Q: The target is a CENP-V/GFA domain-containing protein from Aspergillaceae: MSFFPTPTSERSTHQGSCHCGAVRFHFSLSPPLSEYPVVNCNCSICSKNGYLLVYPSLKDFTLESGDETIRTHQFGRHQAKHEFCGTCGSSCFIRLVGEDAPSIVAVNVRLLEECDLDKLNYKKVDGRSF

The starting binder is a nanobody, numbered sequentially along its chain: QVQLQESGGGLVQAGGSLRLSCAASGRTFDLDTVGWFRQAPGKEREFVAAILLIGGPTKYVDSVKGRFTISRDNSKNTVYLEMNSLKPEDTAVYYCGARKSGYYTADRADKYDYWGQGTQVTVSS

Structure prediction before any mutation:
């Protein structure tokens, strides 16, 4: 079963940064962000990091700057790298590890420029009970 | 717009093994959880196992831990329940359920939006 939405004929493009500006990035997303089921998971790490997540393909994502500033947190089975800005602490991305990991990156939409978070469509995920 | 169909049930001797399949069709990307429940005659539907489609963590009822394994095939829209070391008390109709998003524990049958028709598992002594 595919967790990720099927791409459509429409796309949107987005730019974002951490609070201090050291980490900068852009990506495109299909379906467009206005129609995308943005993930709002209630598990401990997602709640504490304030994640509101979209999952662009790696080929559609570009880290423009700040690779040297990013720090990583892993836990449990170490299947995910939780990336944050080492200067300001902004929670930025989740990268998947493993040879069969899908070629996507999770992006925290709180970091997007010109984004009205109140107008997005949220998919509530109960990760806490697992 | 989501349809679920279970298969793989049957009659097996105690100590035996079965693998159940739950094939999903339709608009499956809206789902967050797939679960297995079972119902014996005269009893209420009981939670067995669930898998969260994001990341793949699993949850089991205590009575099946170490004997049953829930898994999924990312390429086939299918969730499996591998049942080993089967006991007569495992005899039931097994139902596959699927849930859209929501902040509810995976064992809440009343929160599942779609159900299959069930497959019978009978474990003889």
């Amino acid at each position: 079963m595919s967790f990720f939405p099927t791409p459509t004929s429409e796309r949107s493009t987005h730019q974002g940064s951490c609070h201090c500006g050291a980490v900068r990035f852009h990506f495109s997303l299909s379906p467009p962000l206005s129609e995308y089921p943005v993930v709002n998971c209630n598990c401990s790490i997602c709640s504490k990091n304030g994640y509101l997540l979209v999952y662009p393909s790696l080929k559609d994502f570009t880290l423009e700057s700040g690779d040297e500033t990013i720090r990583t947190h892993q836990f449990g089975r170490h299947q995910a790298k939780h990336e944050f800005c080492g200067t300001c602490g902004s929670s930025c991305f989740i990268r998947l590890v493993g040879e069969d990991a899908p070629s996507i990156v999770a992006v925290n939409v709180r970091l997007l420029e010109e984004c009205d978070l109140d107008k997005l469509n949220y998919k509530k995920v109960d990760g806490r009970s697992f | 717009q989501v349809q679920l169909q279970e298969s793989g049930g049957g009659l097996v001797q105690a100590g035996g093994s079965l693998r159940l399949s739950c094939a999903a069709s339709g608009r499956t990307f809206d789902l967050d959880t797939v679960g297995w429940f079972r119902q014996a005659p005269g009893k209420e539907r009981e939670f067995v196992a669930a898998i969260l489609l994001i990341g793949g963590p699993t949850k089991y009822v205590d009575s099946v831990k170490g004997r049953f394994t829930i898994s999924r095939d990312n390429s086939k829209n299918t969730v499996y329940l591998e049942m080993n070391s089967l006991k007569p008390e495992d005899t039931a109709v097994y139902y596959c359920g699927a849930r859209k998003s929501g902040y509810y524990t995976a064992d809440r049958a009343d929160k599942y939006d779609y159900w299959g028709q069930g497959t019978q598992v009978t474990v003889s002594s």

How does it sit?

A: Every complex here is a model, and every binding outcome a prediction drawn from it. CDR1 and CDR3 hydrogen-bond to the target's strand at Lys123 and Lys124. CDR2 packs against the target's Phe3, Val125 and Phe130, while framework and loop residues surround its Met1.

Q: What does the binder mutant Tyr103→Leu + Ala106→Val do in CDR3?

A: Tyr103 hydrogen-bonds to target Asn40 and packs against Asn42, Lys124 and Val125; Ala106 touches target Phe130. Predicted affinity falls, and no reliable pose emerges. Losing tyrosine's hydrogen bonds may be responsible, though valine could also crowd the interface.

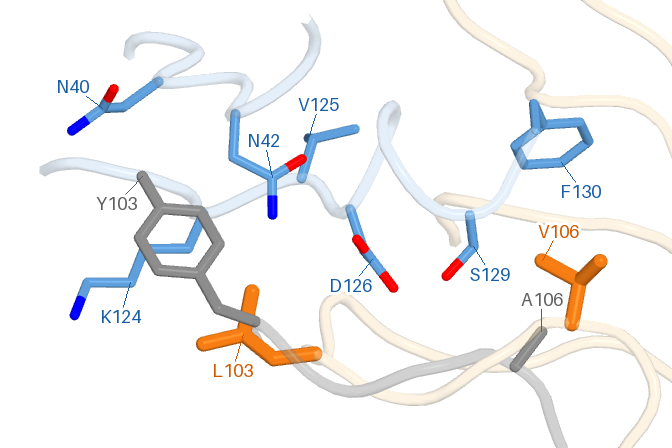
Tyr103→Leu + Ala106→Val near target Asn40, Lys124 and Phe130, with old side chains gray, new ones orange and target residues blue. Throughout, dashed lines are the polar contacts of just the one model drawn; the text counts only contacts that most of the models share.

Q: And Thr105→Pro + Ala109→Pro, in the same loop?

A: Thr105 touches target Ser129 and makes a backbone hydrogen bond to Asp126; Ala109 has no lasting contact. The pair is expected to enhance affinity and becomes the current lead. Pro105 only grazes those residues and Pro109 has no stable partner, so either proline may work by stiffening the loop.

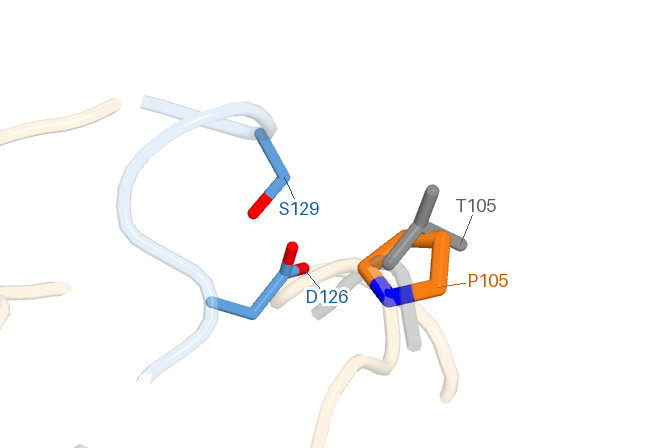
Thr105→Pro beside target Asp126 and Ser129.

Q: What about Ile54→Phe in CDR2?

A: Ile54 rests against target Phe3, Val39 and Tyr55. The mutant ranks far worse, with no dependable pose. A rigid ring probably overfills this hydrophobic patch.

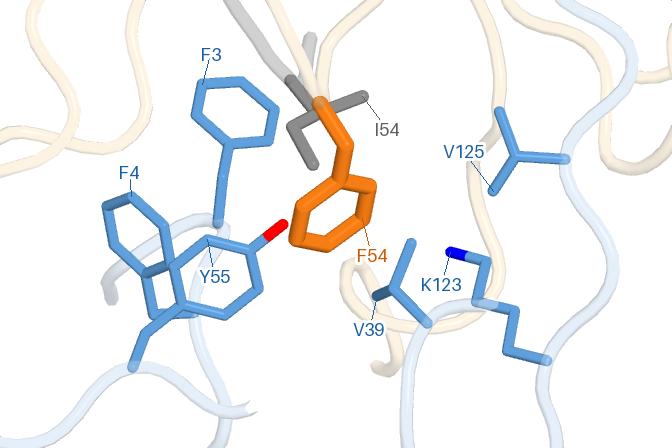
Ile54→Phe among target Phe3, Val39 and Tyr55.

Q: How does Ser101→Asp fare in CDR3?

A: Ser101 lies against target Lys123. Predicted affinity drops sharply, and the binder's placement becomes uncertain. Nearby lysines might seem to invite an acid, but room beside the strand may matter more.

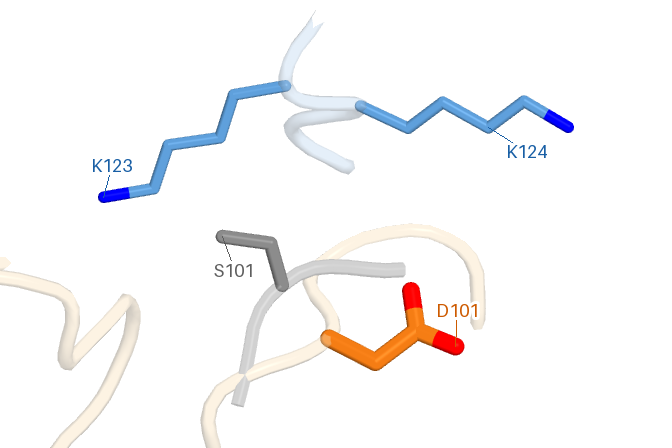
Ser101→Asp overlaid on the earlier pose, by target Lys123 and Lys124.

Q: And Thr33→Val in CDR1 + Thr58→Gln in CDR2?

A: Both threonines just brush target Phe130. The ranking hardly moves, so neither substitution is kept. Val33 packs against that ring and Gln58 stays marginal, while binder Phe29 leaves target Pro5, perhaps offsetting any benefit.

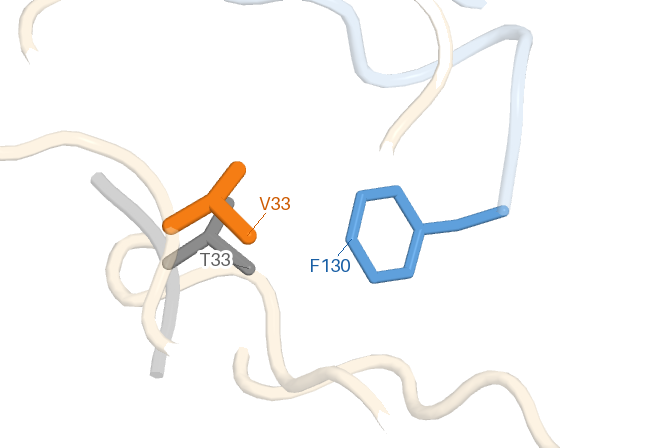
Thr33→Val beside target Phe130.

Q: What does Leu31→Phe do in CDR1?

A: Leu31 only skims target Phe3 and Lys123. This is a predicted gain and joins the current lead. Phe31 makes a backbone hydrogen bond to Lys123, and binder Ile54 trades target Val39 for Phe4. Since that bond involves the main chain, the ring may help indirectly by settling the loop.

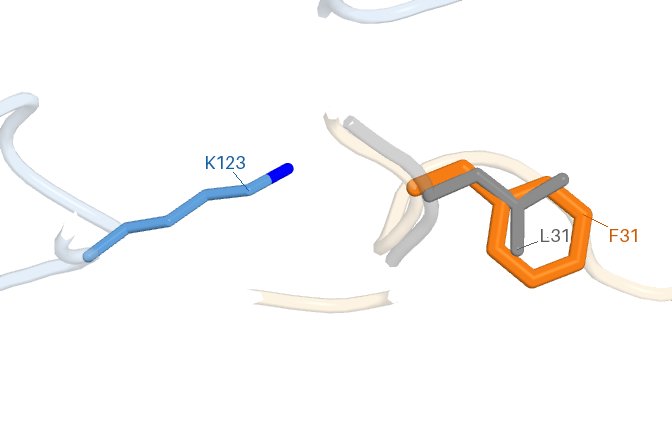
Leu31→Phe beside target Lys123.

Q: What about Ala50→Pro in CDR2?

A: Ala50 sits against target Phe130. A large predicted loss follows, without a trustworthy pose. Proline lacks a backbone NH and may distort the strand supporting CDR2.

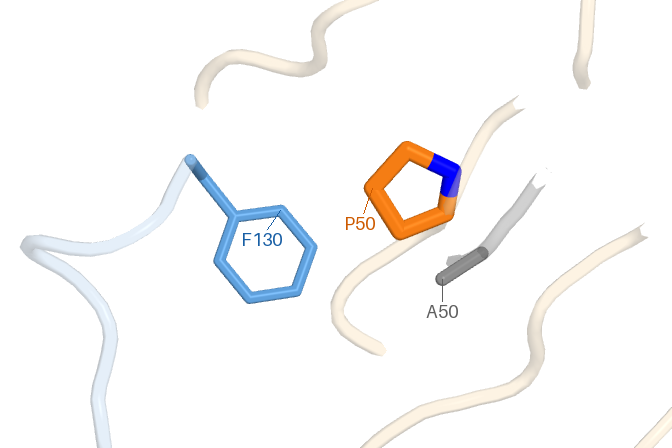
Ala50→Pro beside target Phe130.

Q: And Asp32→Ser in CDR1?

A: Asp32 lightly touches target Phe3 and the stretch from Lys123 to Asp126. Predicted affinity rises sharply, making this the current lead. Ser32 keeps those faint contacts except Asp126. Binder Asp73 gains a backbone hydrogen bond with target Met1, while binder Asn77 leaves Met1 and Phe29 leaves target Pro5. Removing a charge from beside Asp126 plausibly eases repulsion and the cost of shedding water.

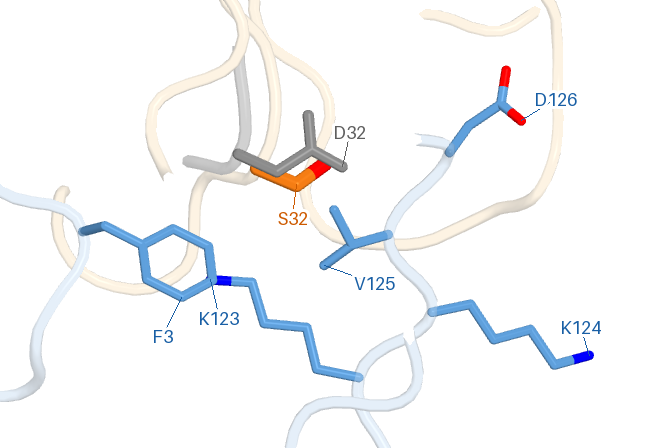
Asp32→Ser near target Phe3 and Lys123 through Asp126.

Q: How does Ser101→Asn + Tyr103→Leu fare?

A: Ser101 touches target Lys123 and hydrogen-bonds to the Lys124 backbone, while Tyr103 holds target Asn40 and its surroundings. The pair ranks far worse and finds no convincing pose. Both substitutions disturb hydrogen-bonding side chains, so this mutant cannot apportion the blame.

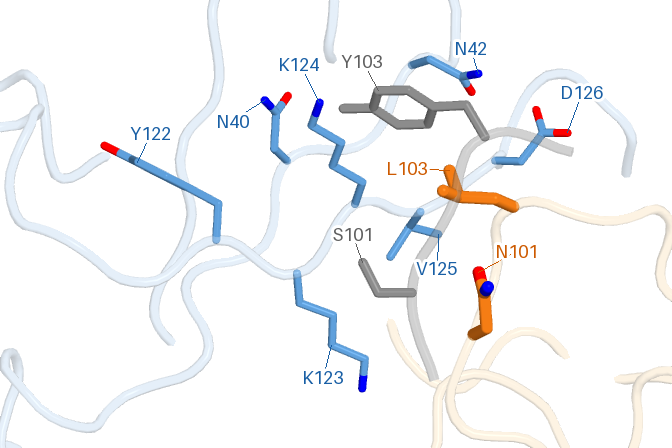
Ser101→Asn + Tyr103→Leu near target Asn40, Lys123 and Lys124.

Q: What about Asp30→Phe in CDR1?

A: Asp30 makes a backbone hydrogen bond to target Lys123. The substitution is expected to reduce affinity greatly. Phe30 keeps that bond and packs against target Phe3, Phe4, Pro5, Pro37 and Lys123. However, binder Leu53, Asp73 and Val79 let go of target Met1, while Asn77 picks it up. The ring may win its contacts by displacing the target's N-terminus.

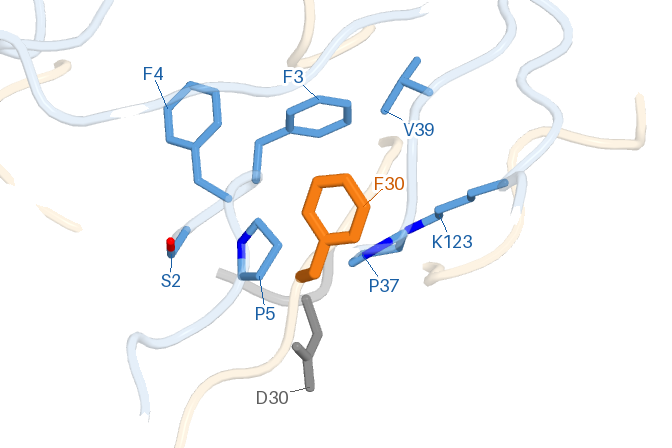
Asp30→Phe near target Phe3, Pro5 and Lys123, with the old binder overlaid on the new pose.

Q: And Ser101→Thr?

A: Serine touches target Lys123 and bonds to the Lys124 backbone. Predicted affinity falls steeply. Threonine preserves that bond but loses the Lys123 packing, and binder Asp73 loses its bond to target Met1. Even one extra methyl appears hard to accommodate.

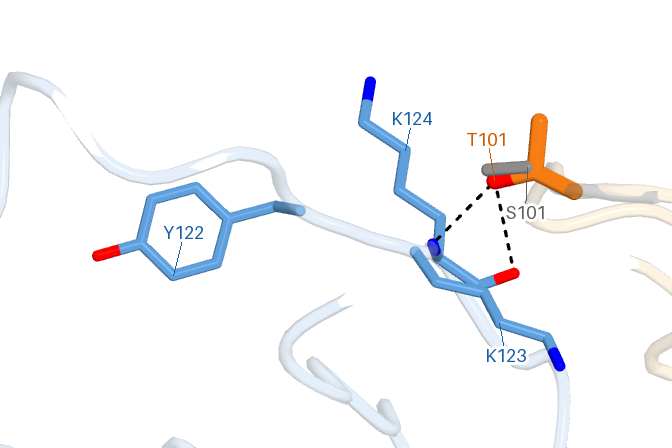
Ser101→Thr beside target Tyr122, Lys123 and Lys124.

Q: What does Thr33→Asp do?

A: Thr33 grazes target Phe130. The result is a large predicted loss, although Asp33 packs against that ring and binder Phe29 regains target Pro5 and Lys123. Valine was tolerated here in a pair, suggesting that the trouble is a charge pressed against a hydrophobic surface.

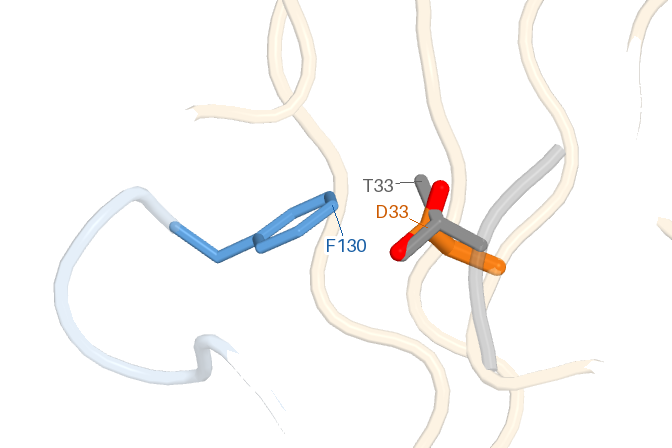
Thr33→Asp beside target Phe130.

Q: How about Asp30→Glu + Ile54→Leu?

A: Asp30 has its backbone bond to target Lys123, and Ile54 meets target Phe3, Phe4 and Tyr55. Predicted affinity is essentially unchanged, and the current lead stays. Glu30 only brushes Lys123, but binder Phe29 takes up a backbone bond there. Leu54 contacts target Phe3, Cys41 and Val125. These conservative substitutions seem to exchange comparable contacts.

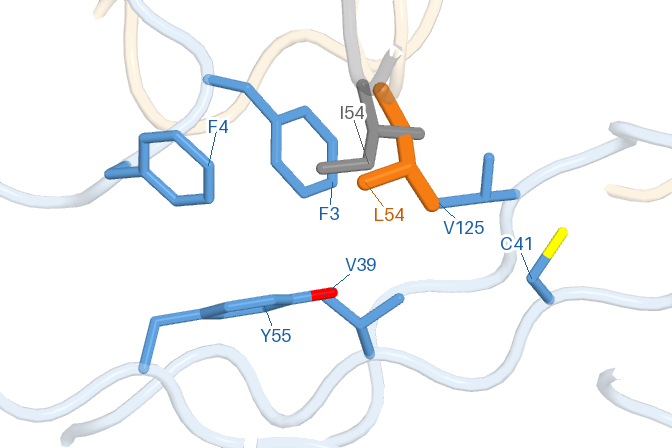
Ile54→Leu among target Phe3, Cys41, Tyr55 and Val125.

Q: And Leu52→Phe in CDR2?

A: Leu52 packs against target Val125 and Phe130. This ranks much worse, with no well-defined pose. The space there probably suits leucine but not a broader ring.

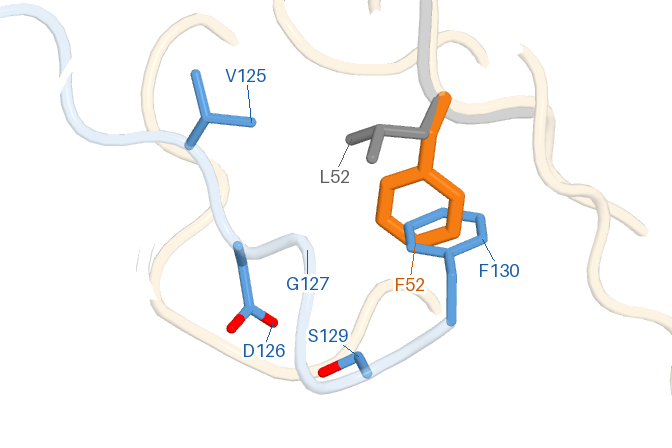
Leu52→Phe overlaid on the earlier pose, by target Val125 and Phe130.

Q: What does Ser101→Asn do alone?

A: It replaces the serine that meets target Lys123 and Lys124. Predicted affinity plunges and the pose is unresolved, so asparagine alone could account for the earlier loss alongside Tyr103→Leu. Acidic, amide and branched replacements all fare badly, pointing to size as the likely limit.

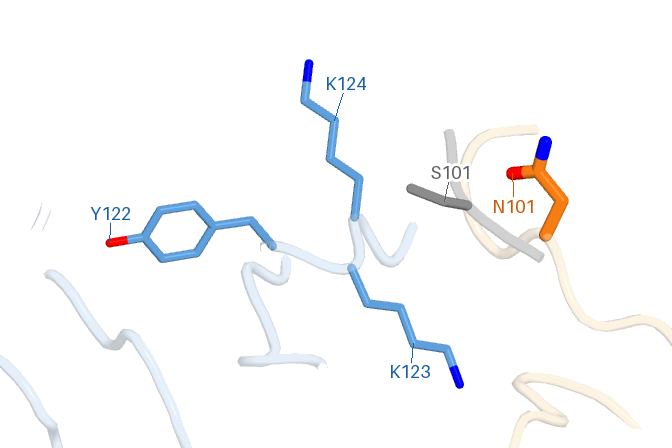
Ser101→Asn beside target Tyr122, Lys123 and Lys124.

Q: What about Ile54→Ala + Tyr103→Ser?

A: Ile54 covers target Phe3, Phe4 and Tyr55; Tyr103 reaches target Asn40, Asn42, Lys124 and Val125. The pair is expected to reduce affinity severely, and no credible pose results. Shrinking both probably empties two packing sites, though their separate costs are unknown.

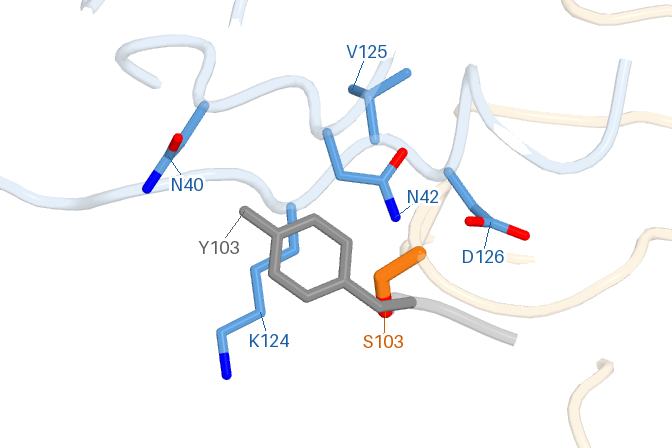
Tyr103→Ser overlaid on the earlier pose, near target Asn40, Asn42 and Lys124.

Q: And Pro57→Leu in CDR2?

A: Pro57 leans on target Phe130. The mutant ranks worse. Leucine still packs there, and binder Phe29 gains target Pro5, Pro37 and Lys123, so the contacts do not explain the loss. Proline's rigidity may matter.

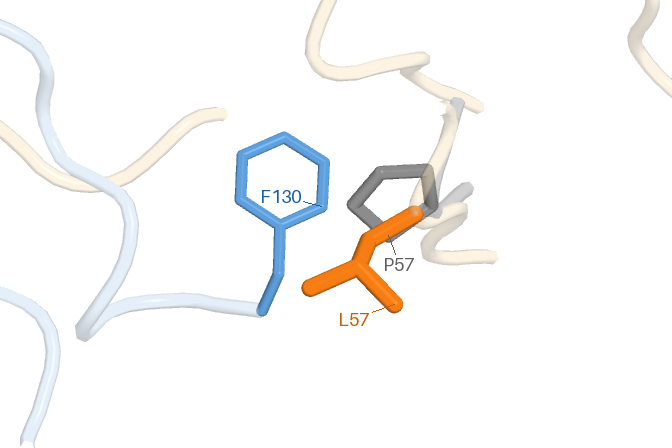
Pro57→Leu beside target Phe130.

Q: Which design comes out best overall?

A: The one carrying Leu31→Phe + Asp32→Ser + Thr105→Pro + Ala109→Pro, which ranks far better than the start and has a confidently modeled interface: QVQLQESGGGLVQAGGSLRLSCAASGRTFDFSTVGWFRQAPGKEREFVAAILLIGGPTKYVDSVKGRFTISRDNSKNTVYLEMNSLKPEDTAVYYCGARKSGYYPADRPDKYDYWGQGTQVTVSS

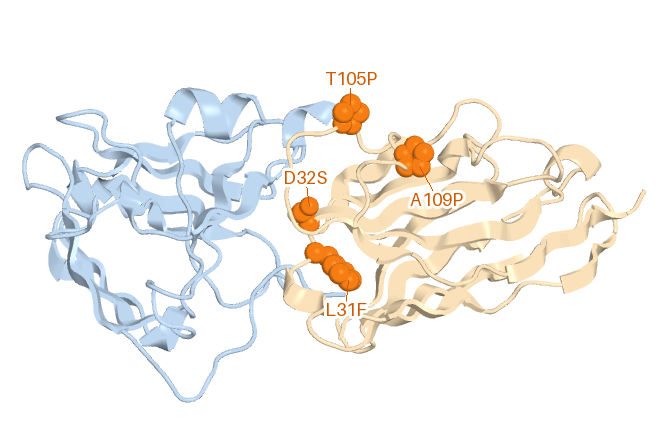
The final complex, target pale blue and binder pale orange, with side chains that differ from the start as orange spheres.

Q: What does this target want from a binder?

A: The predictions favor hydrogen bonds to the target's Lys123–Lys124 strand, made by the backbones of binder Asp30, Phe31 and Gly102 and by a small serine at 101. Binder Tyr103 appears worth keeping for its bonds to target Asn40, though it is never changed alone.

On either side, they favor snug hydrophobic packing. Binder Ala50, Leu52, Pro57 and Ala106 meet target Phe130, with help from Lys59. A medium aliphatic residue at binder position 54 meets target Phe3. Binder Ala24, Phe31, Val34, Leu53 and Val79 enclose target Met1, whose backbone bonds to binder Asp73 and Asn74. Small, neutral serine is preferred at binder position 32, and the prolines at 105 and 109 are favored as a pair.

In the binder, the models argue against aspartate at 32 or 33, phenylalanine at 30, 52 or 54, proline at 50, leucine at 57 and enlarging Ser101. Extra contacts alone do not bring a predicted gain.